The target was the sugar binding domain of a family 2 glycosyl hydrolase from Planctomycetia. Its binding site spanned several strands and their neighboring loops, a surface rich in arginine and broken up by small nonpolar patches.

Target sequence: MSEHPIRLRAAWEGSDPEDPSSPPFRVSLPADWRAFPWPSGRPPRRIRLSRRFGRPPGSGPAAPRARFVLDAAHGVRSIAFNGEPLRWREPSPGCLRAELPELAARNEIVVEIELPPAPASAWGEAAIVFGDPPATGGRDD

Starting design, a 94-residue minibinder: MTEAQIKAEVVAALFENFWELKKTPEIKIPDYDDDNREVTGVSLSSPEPGKLVGEARMKLKPSNRLVTVRLTFDEKDGRLTFEKIKLLGVEKLQ

The two are predicted to dock like this:
Amino acid sequence: MSEHPIRLRAAWEGSDPEDPSSPPFRVSLPADWRAFPWPSGRPPRRIRLSRRFGRPPGSGPAAPRARFVLDAAHGVRSIAFNGEPLRWREPSPGCLRAELPELAARNEIVVEIELPPAPASAWGEAAIVFGDPPATGGRDD
Amino acid sequence: MTEAQIKAEVVAALFENFWELKKTPEIKIPDYDDDNREVTGVSLSSPEPGKLVGEARMKLKPSNRLVTVRLTFDEKDGRLTFEKIKLLGVEKLQ
């Protein structure tokens, strides 16, 4: 086994970055932002999502690199890893990929999004992917 | 907070912090995937003022094991702050 996705569905913590007085909430991804029971009765313009995760066993210093994968995720404005901006690519709309620096014992991904007025019914397929670099045609030593 | 809300916070903390149990040889890499873990029960207690303890039972589908985990929280002003997670037991399912 050269690659293992670890899906991050449960336990996301959300907040409205434009209303500090509003309480944080828990949400599972993928999310239906329209159906979510917002206190105001409607989704906010922006959502900040945070998920903590760790370093799985067998991931010592020679272990394969980790990548953050986020699909069905339109409107992403920023991604941070352990408090630092993360460089990411969007090879197709709503599909984001970012190489992670070396994982600490405890890690946090933070994603900030801007929602359209009528967001899709299933937002965000998130995973941390551990394993070898992407395969290329013909591996030269 | 209602009891249901408290249990939901315990479950969220369990999912976020499960990998703290990484020195447990019975727990394998696929068990860390959220889709492969199923919480089957949560019980709550308050052993002293300002503390909340959740004991959760969770099935690890790939390894076919049931884990019992204790999560400890500080409780202040109606809010819970995760403190620590501890594995209490691992049981192989038949």

Every structure and binding outcome here came from prediction, and nothing was measured. The binder met the site with its first helix and the loop that follows it. A script chose the edits and applied each set to the best design so far, called the template. Edited positions always belong to the binder.

The first variant, E9K, replaced a helix glutamate that formed a salt bridge with the target's R26. The prediction flagged it as far looser than the template, and no reliable bound arrangement emerged. Lysine swaps an attraction to arginine for a repulsion, which probably contributed to the loss.

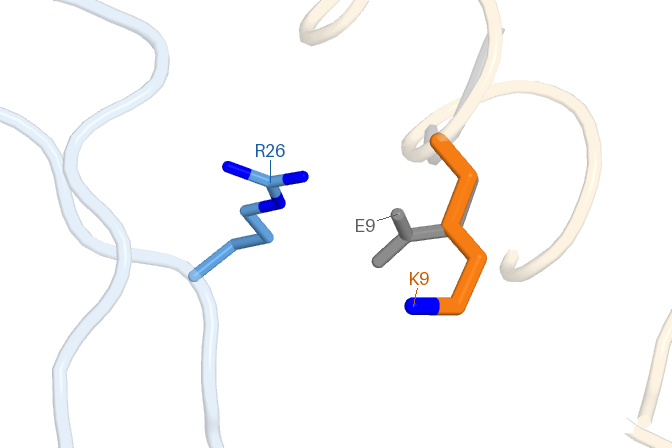
E9K beside target R26, drawn on the template's pose, with the old side chain gray, the new one orange and target residues blue. The close-ups each come from a single predicted structure, whose polar contacts are dashed; the text follows the consensus of the predictions, so the two can differ.

K22Q changed a loop lysine that rested against the target's P57. Predicted affinity was about the same, and the template stayed. Glutamine kept the proline contact and added a hydrogen bond to the backbone of target R55. An exposed hydrogen bond often gains little, since water can satisfy the same groups.

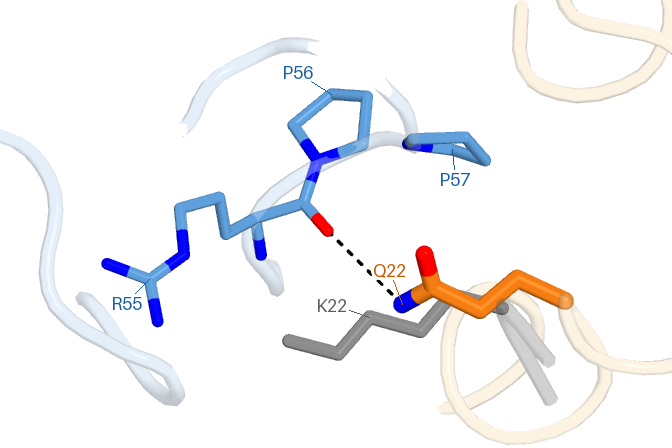
K22Q with target R55, P56 and P57.

Y32R/D34Y altered two loop residues. Y32 lay against the target's I6 and P57. D34 nestled along target R7, L8 and R9, paired backbones with R7, hydrogen-bonded to the backbone of R9 and A10, and formed a salt bridge with R51. With both edits applied, modelled binding weakened greatly, leaving no dependable pose. Tyrosine is a poor stand-in for a small, charged hydrogen-bond acceptor, and arginine brought positive charge to a positive surface, but either edit could have been responsible.

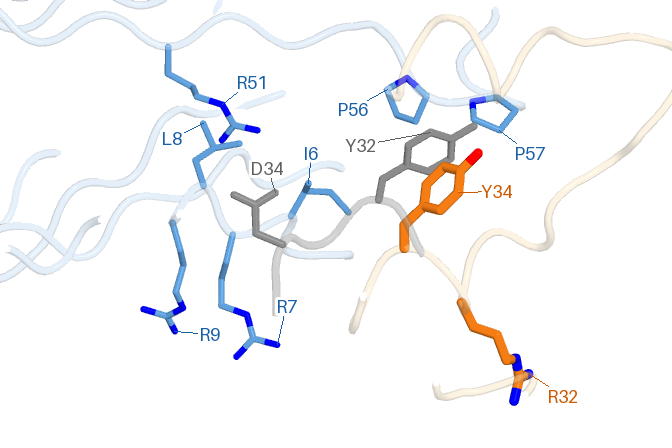
D34Y and Y32R on the template's pose, near target I6, R7, R9, R51 and P57.

K22Q/E83K revisited the lysine beside target P57 and also reversed a charge on the fourth strand, which had no lasting contact with the target. The pair preserved predicted binding and was not adopted. Q22 again reached the backbone of target R55, while K83 stayed clear of the interface.

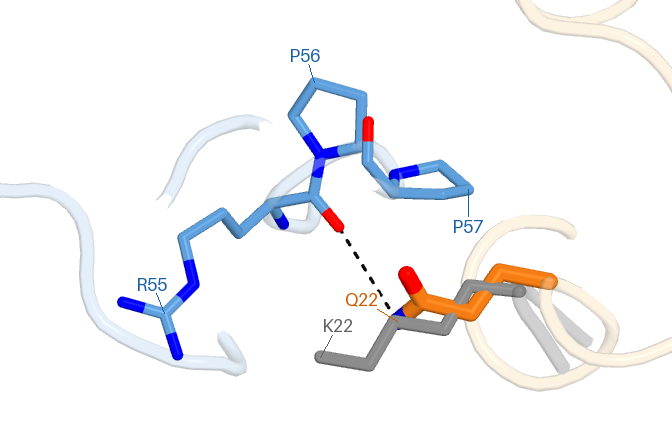
K22Q beside target R55, P56 and P57.

E9S put a small, neutral residue in place of the salt-bridge partner of target R26. In the prediction, this binder ranked far below the template. Serine made no consistent contact. Since it introduced no repulsion, the result suggested that losing the acid was costly in itself.

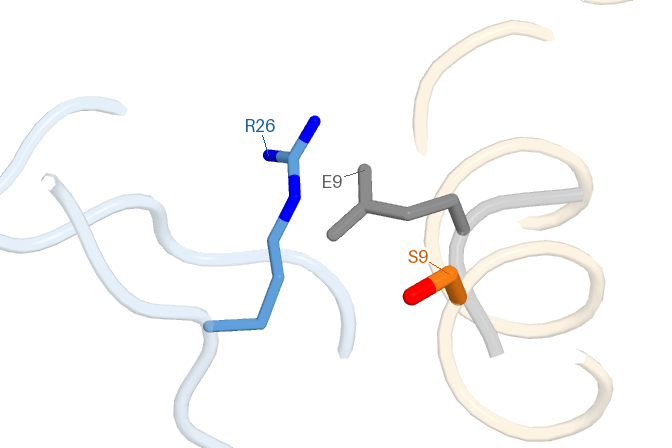
E9S and target R26.

R37Q neutralized an arginine on the first strand that sat near another positive charge, the target's R51. It came out as probably indistinguishable from the template in binding and was set aside. Glutamine removed the like-charge pairing without gaining a contact, so that repulsion seems to have cost little.

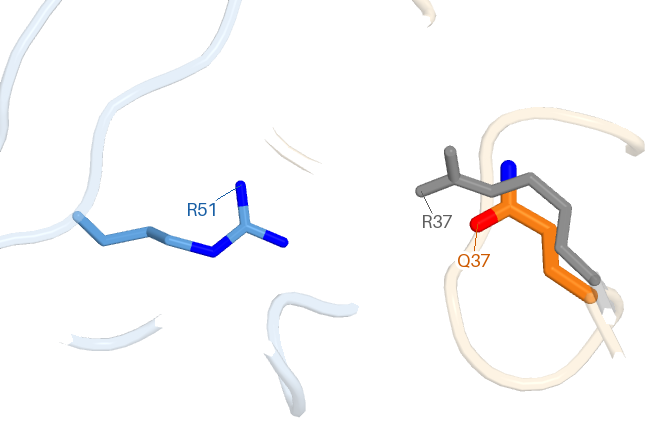
R37Q and target R51.

E16F/Y32W/D33Y/R37D introduced aromatic side chains and an acid. E16 had touched target A11 and R52 and paired with R26, while D33 lay along target I6 and R7, binding both the backbone and the charge of R7. Y32 covered target I6 and P57, and R37 neighbored R51. Computed affinity fell sharply, and the binder found no convincing placement. Trading arginine-binding acids for bulky rings was a plausible cause, though no edit was isolated.

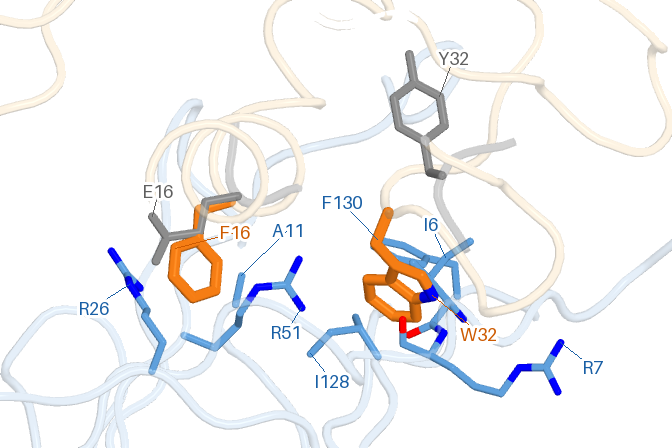
E16F and Y32W on the template's pose, with target I6, R7, A11, R26 and R51.

F15L/E16R/E20M/I27F mostly reworked the helix. F15 touched target A10, E16 and E20 formed salt bridges with target R26 and R106 respectively, and I27 had no regular partner. Binding was expected to weaken drastically, and the complex could not be modelled with confidence. The helix had lost acids and gained an arginine opposite the target's own, which may explain the result.

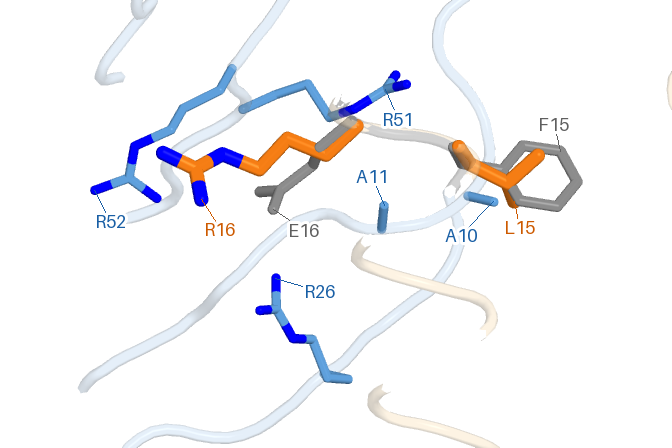
E16R and F15L on the template's pose, facing target A10, A11, R26, R51 and R52.

F15N/D33M/D35S/R79E changed the phenylalanine at target A10, the aspartate gripping target R7, and D35, which formed salt bridges with both R7 and R9. Binder R79 was off the interface. Together, the edits loosened predicted binding severely, with no trustworthy pose. Methionine and serine cannot offset arginine's charge, and a new acid away from the site was unlikely to compensate, though the blame could not be divided.

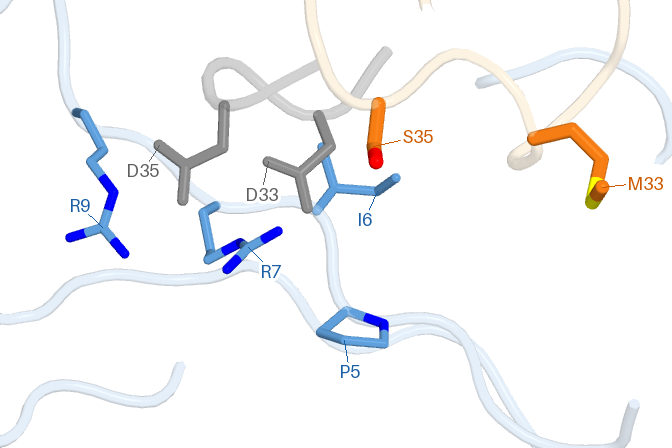
D33M and D35S on the template's pose, with target P5, I6, R7 and R9.

I29S/Y32W shrank the isoleucine touching target H4 and enlarged the tyrosine spanning target I6 and P57. The binder likely ranked below the template in affinity. S29 let go of H4, and W32 kept only P57. Binder R37 also moved away from target R51. Poorer coverage of the H4 and I6 patch probably mattered, whichever edit contributed more.

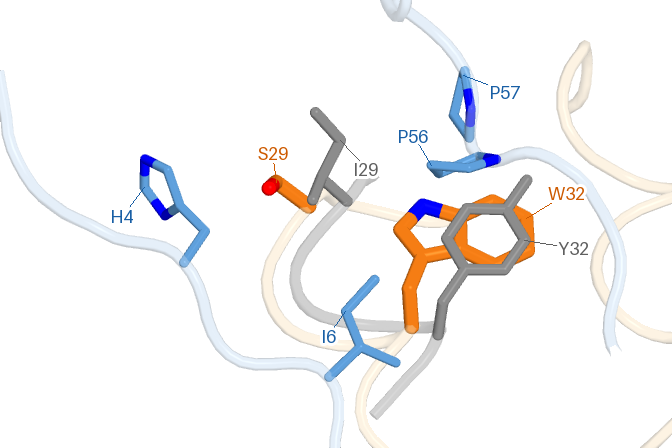
Y32W and I29S with target H4, I6, P56 and P57.

K22Q/K23E/P30G/E48A combined the edit beside target P57 with changes at loop positions that made no steady contact. The variant was flagged as probably tighter and became the template. Q22 made its familiar backbone hydrogen bond, and binder I29 now also touched target P56. Because K22Q alone had been neutral, the gain presumably needed at least one of the others. Glycine may have let the loop settle differently, or the more negative charge may have suited the site.

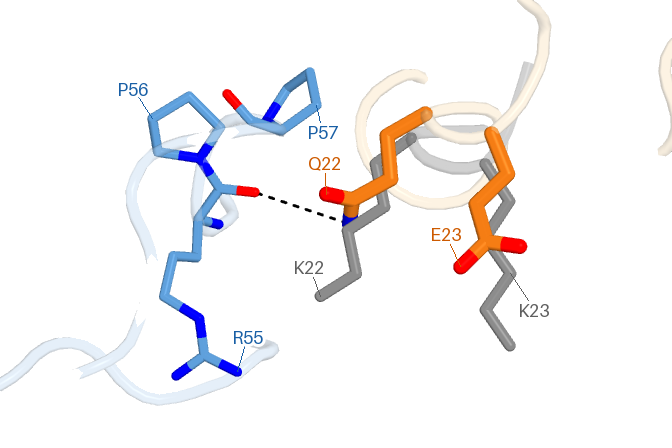
K22Q and K23E near target R55, P56 and P57.

R37K/T40V edited the first strand, where R37 sat near target R51 and T40 had no partner on the target. Predicted affinity improved, and both edits were carried forward. Neither new residue made a lasting contact. The close approach to R51 disappeared, but R37Q had achieved that without benefit. Valine favors strands and might have steadied the fold, but the contacts did not explain the gain.

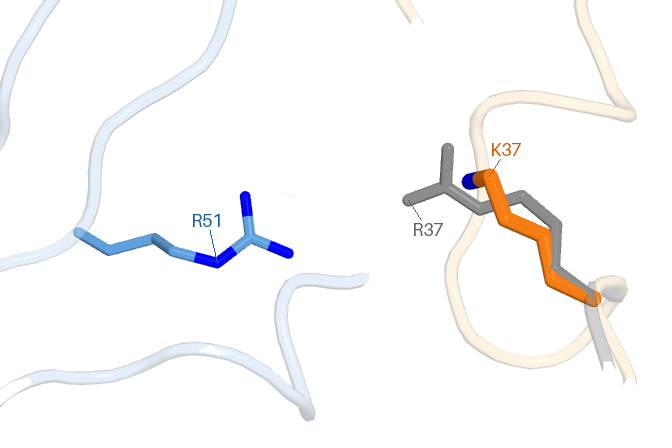
R37K and target R51.

E16D shortened the helix acid that touched target A11 and R52 and paired with R26. With this edit, modelled binding weakened. Aspartate still touched R52, but lost A11 and formed its salt bridge with R51 instead of R26. The charge was unchanged, so the extra reach of glutamate appeared to matter.

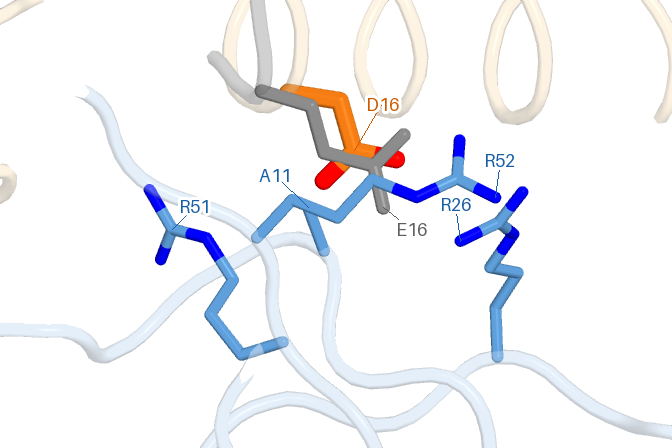
E16D among target A11, R26, R51 and R52.

I29Q/D35W replaced the isoleucine against target H4 and P56 and the aspartate paired with target R7 and R9. The combination loosened binding in the prediction. Q29 only grazed H4 and I6, while W35 lay against both arginines without the salt bridges. An aromatic ring can stack on arginine, but here that apparently did not make up for the combined losses.

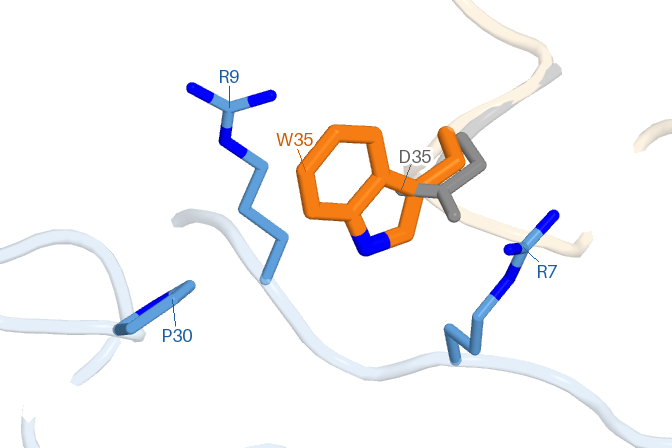
D35W with target R7, R9 and P30.

F15L/E16D/D33E/D34V touched both parts of the interface: the helix residues facing target A10, A11, R26 and R52, and the loop aspartates bound along target I6 to A10 and to R51. The binder was predicted to rank far below the template and had no credible docked pose. E16D had already hurt alone. Valine also lacks the carboxylate that D34 offered to R51 and the target backbone, which probably added to the damage.

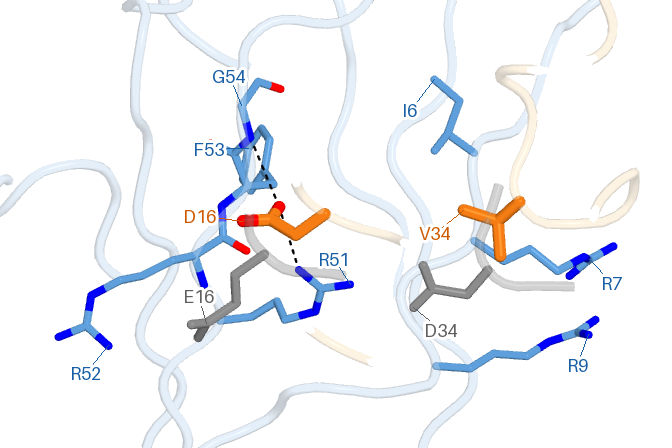
E16D and D34V on the template's pose, near target R7, R9, R51 and R52.

E9K/E16Q removed both helix acids that paired with target R26. The prediction marked it as looser than the template. K9 sat close to R26, like charge against like, and binder Y32 lost target I6. Q16 kept touching A11 and R52 and hydrogen-bonded to them and to target E13, apparently without replacing the lost salt bridges. The drop was milder than for E9K alone, but the template had changed too, so Q16 could not be credited.

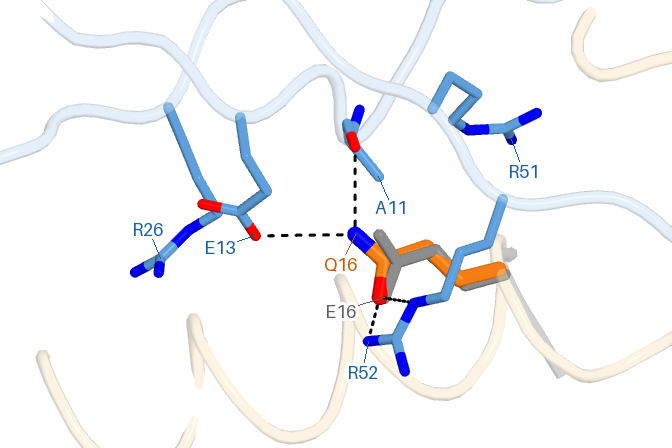
E16Q with target A11, E13, R26, R51 and R52.

V67I lengthened a side chain on the third strand that had no steady contact with the target. Computed affinity improved, and the variant became the template. I67 did not reach the target either. It may have improved packing within the binder, but no contact of its own explained the gain.

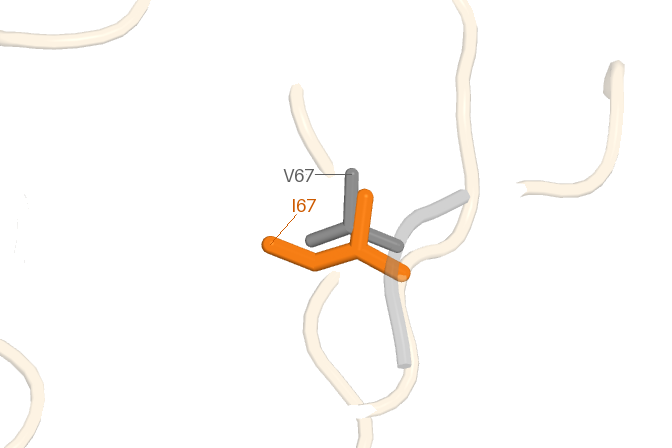
V67I, with no target residue close enough to draw.

E16N/I29V/Y32I/D35E changed E16, by then paired with target R26 and R52, along with I29 at target H4, Y32 at I6 and P57, and D35 at R7 and R9. Modelled binding weakened greatly. N16 traded its salt bridges for a hydrogen bond to R51, V29 only brushed H4, I32 lost P57, and E35 kept a salt bridge only with R9. Binder F15 gained a backbone hydrogen bond to R51, while binder A12 lost target A11. These losses probably added up despite the new bonds.

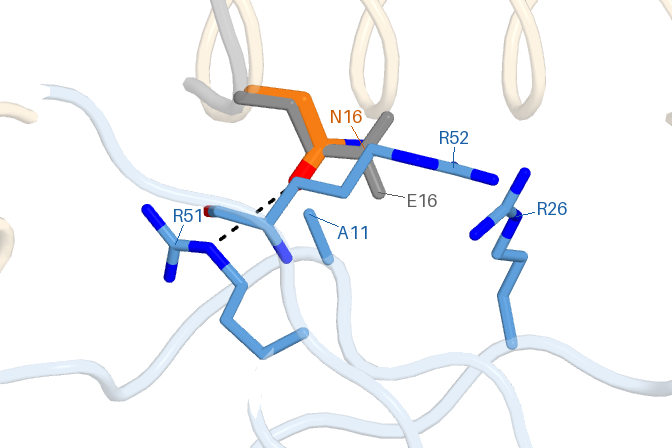
E16N among target A11, R26, R51 and R52.

The best design overall was the V67I variant, carrying K22Q/K23E/P30G/R37K/T40V/E48A/V67I. It had a confidently modelled interface and was predicted to bind far better than the start.

Final design: MTEAQIKAEVVAALFENFWELQETPEIKIGDYDDDNKEVVGVSLSSPAPGKLVGEARMKLKPSNRLITVRLTFDEKDGRLTFEKIKLLGVEKLQ

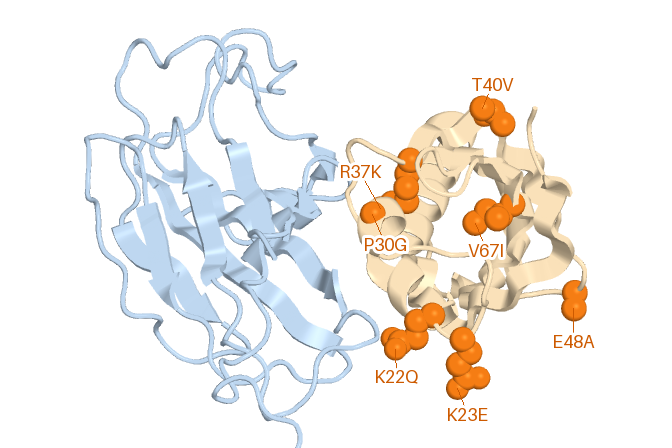
The final complex, with the target pale blue, the binder pale orange and side chains that differ from the start as orange spheres.

The predictions favored a binder that met this target's arginines with well-placed acids. On the helix, that meant E9 for target R26 and E16 for R26 and R52, with glutamate preferred over aspartate at 16, alongside E20 for R106. In the loop, D33, D34 and D35 engaged target R7, R9, R51 and the nearby backbone. Single edits supported E9 and E16 directly, whereas the other acids were changed only in groups.

Nonpolar contacts filled the gaps: binder A12 at target A11 and R26, F15 at A10, I29 at H4, and Y32 across I6 and P57. W19 lay along target F53 to P56 and, like A12, was never varied. Position 22 accepted lysine or glutamine, and 37 tolerated glutamine.

The predictions argued against removing or reversing the interface acids, and variants that resized the residues at 29 and 32 also fared worse. They favored keeping that contact surface intact and refining the positions around and behind it, where nearly all the retained edits lay.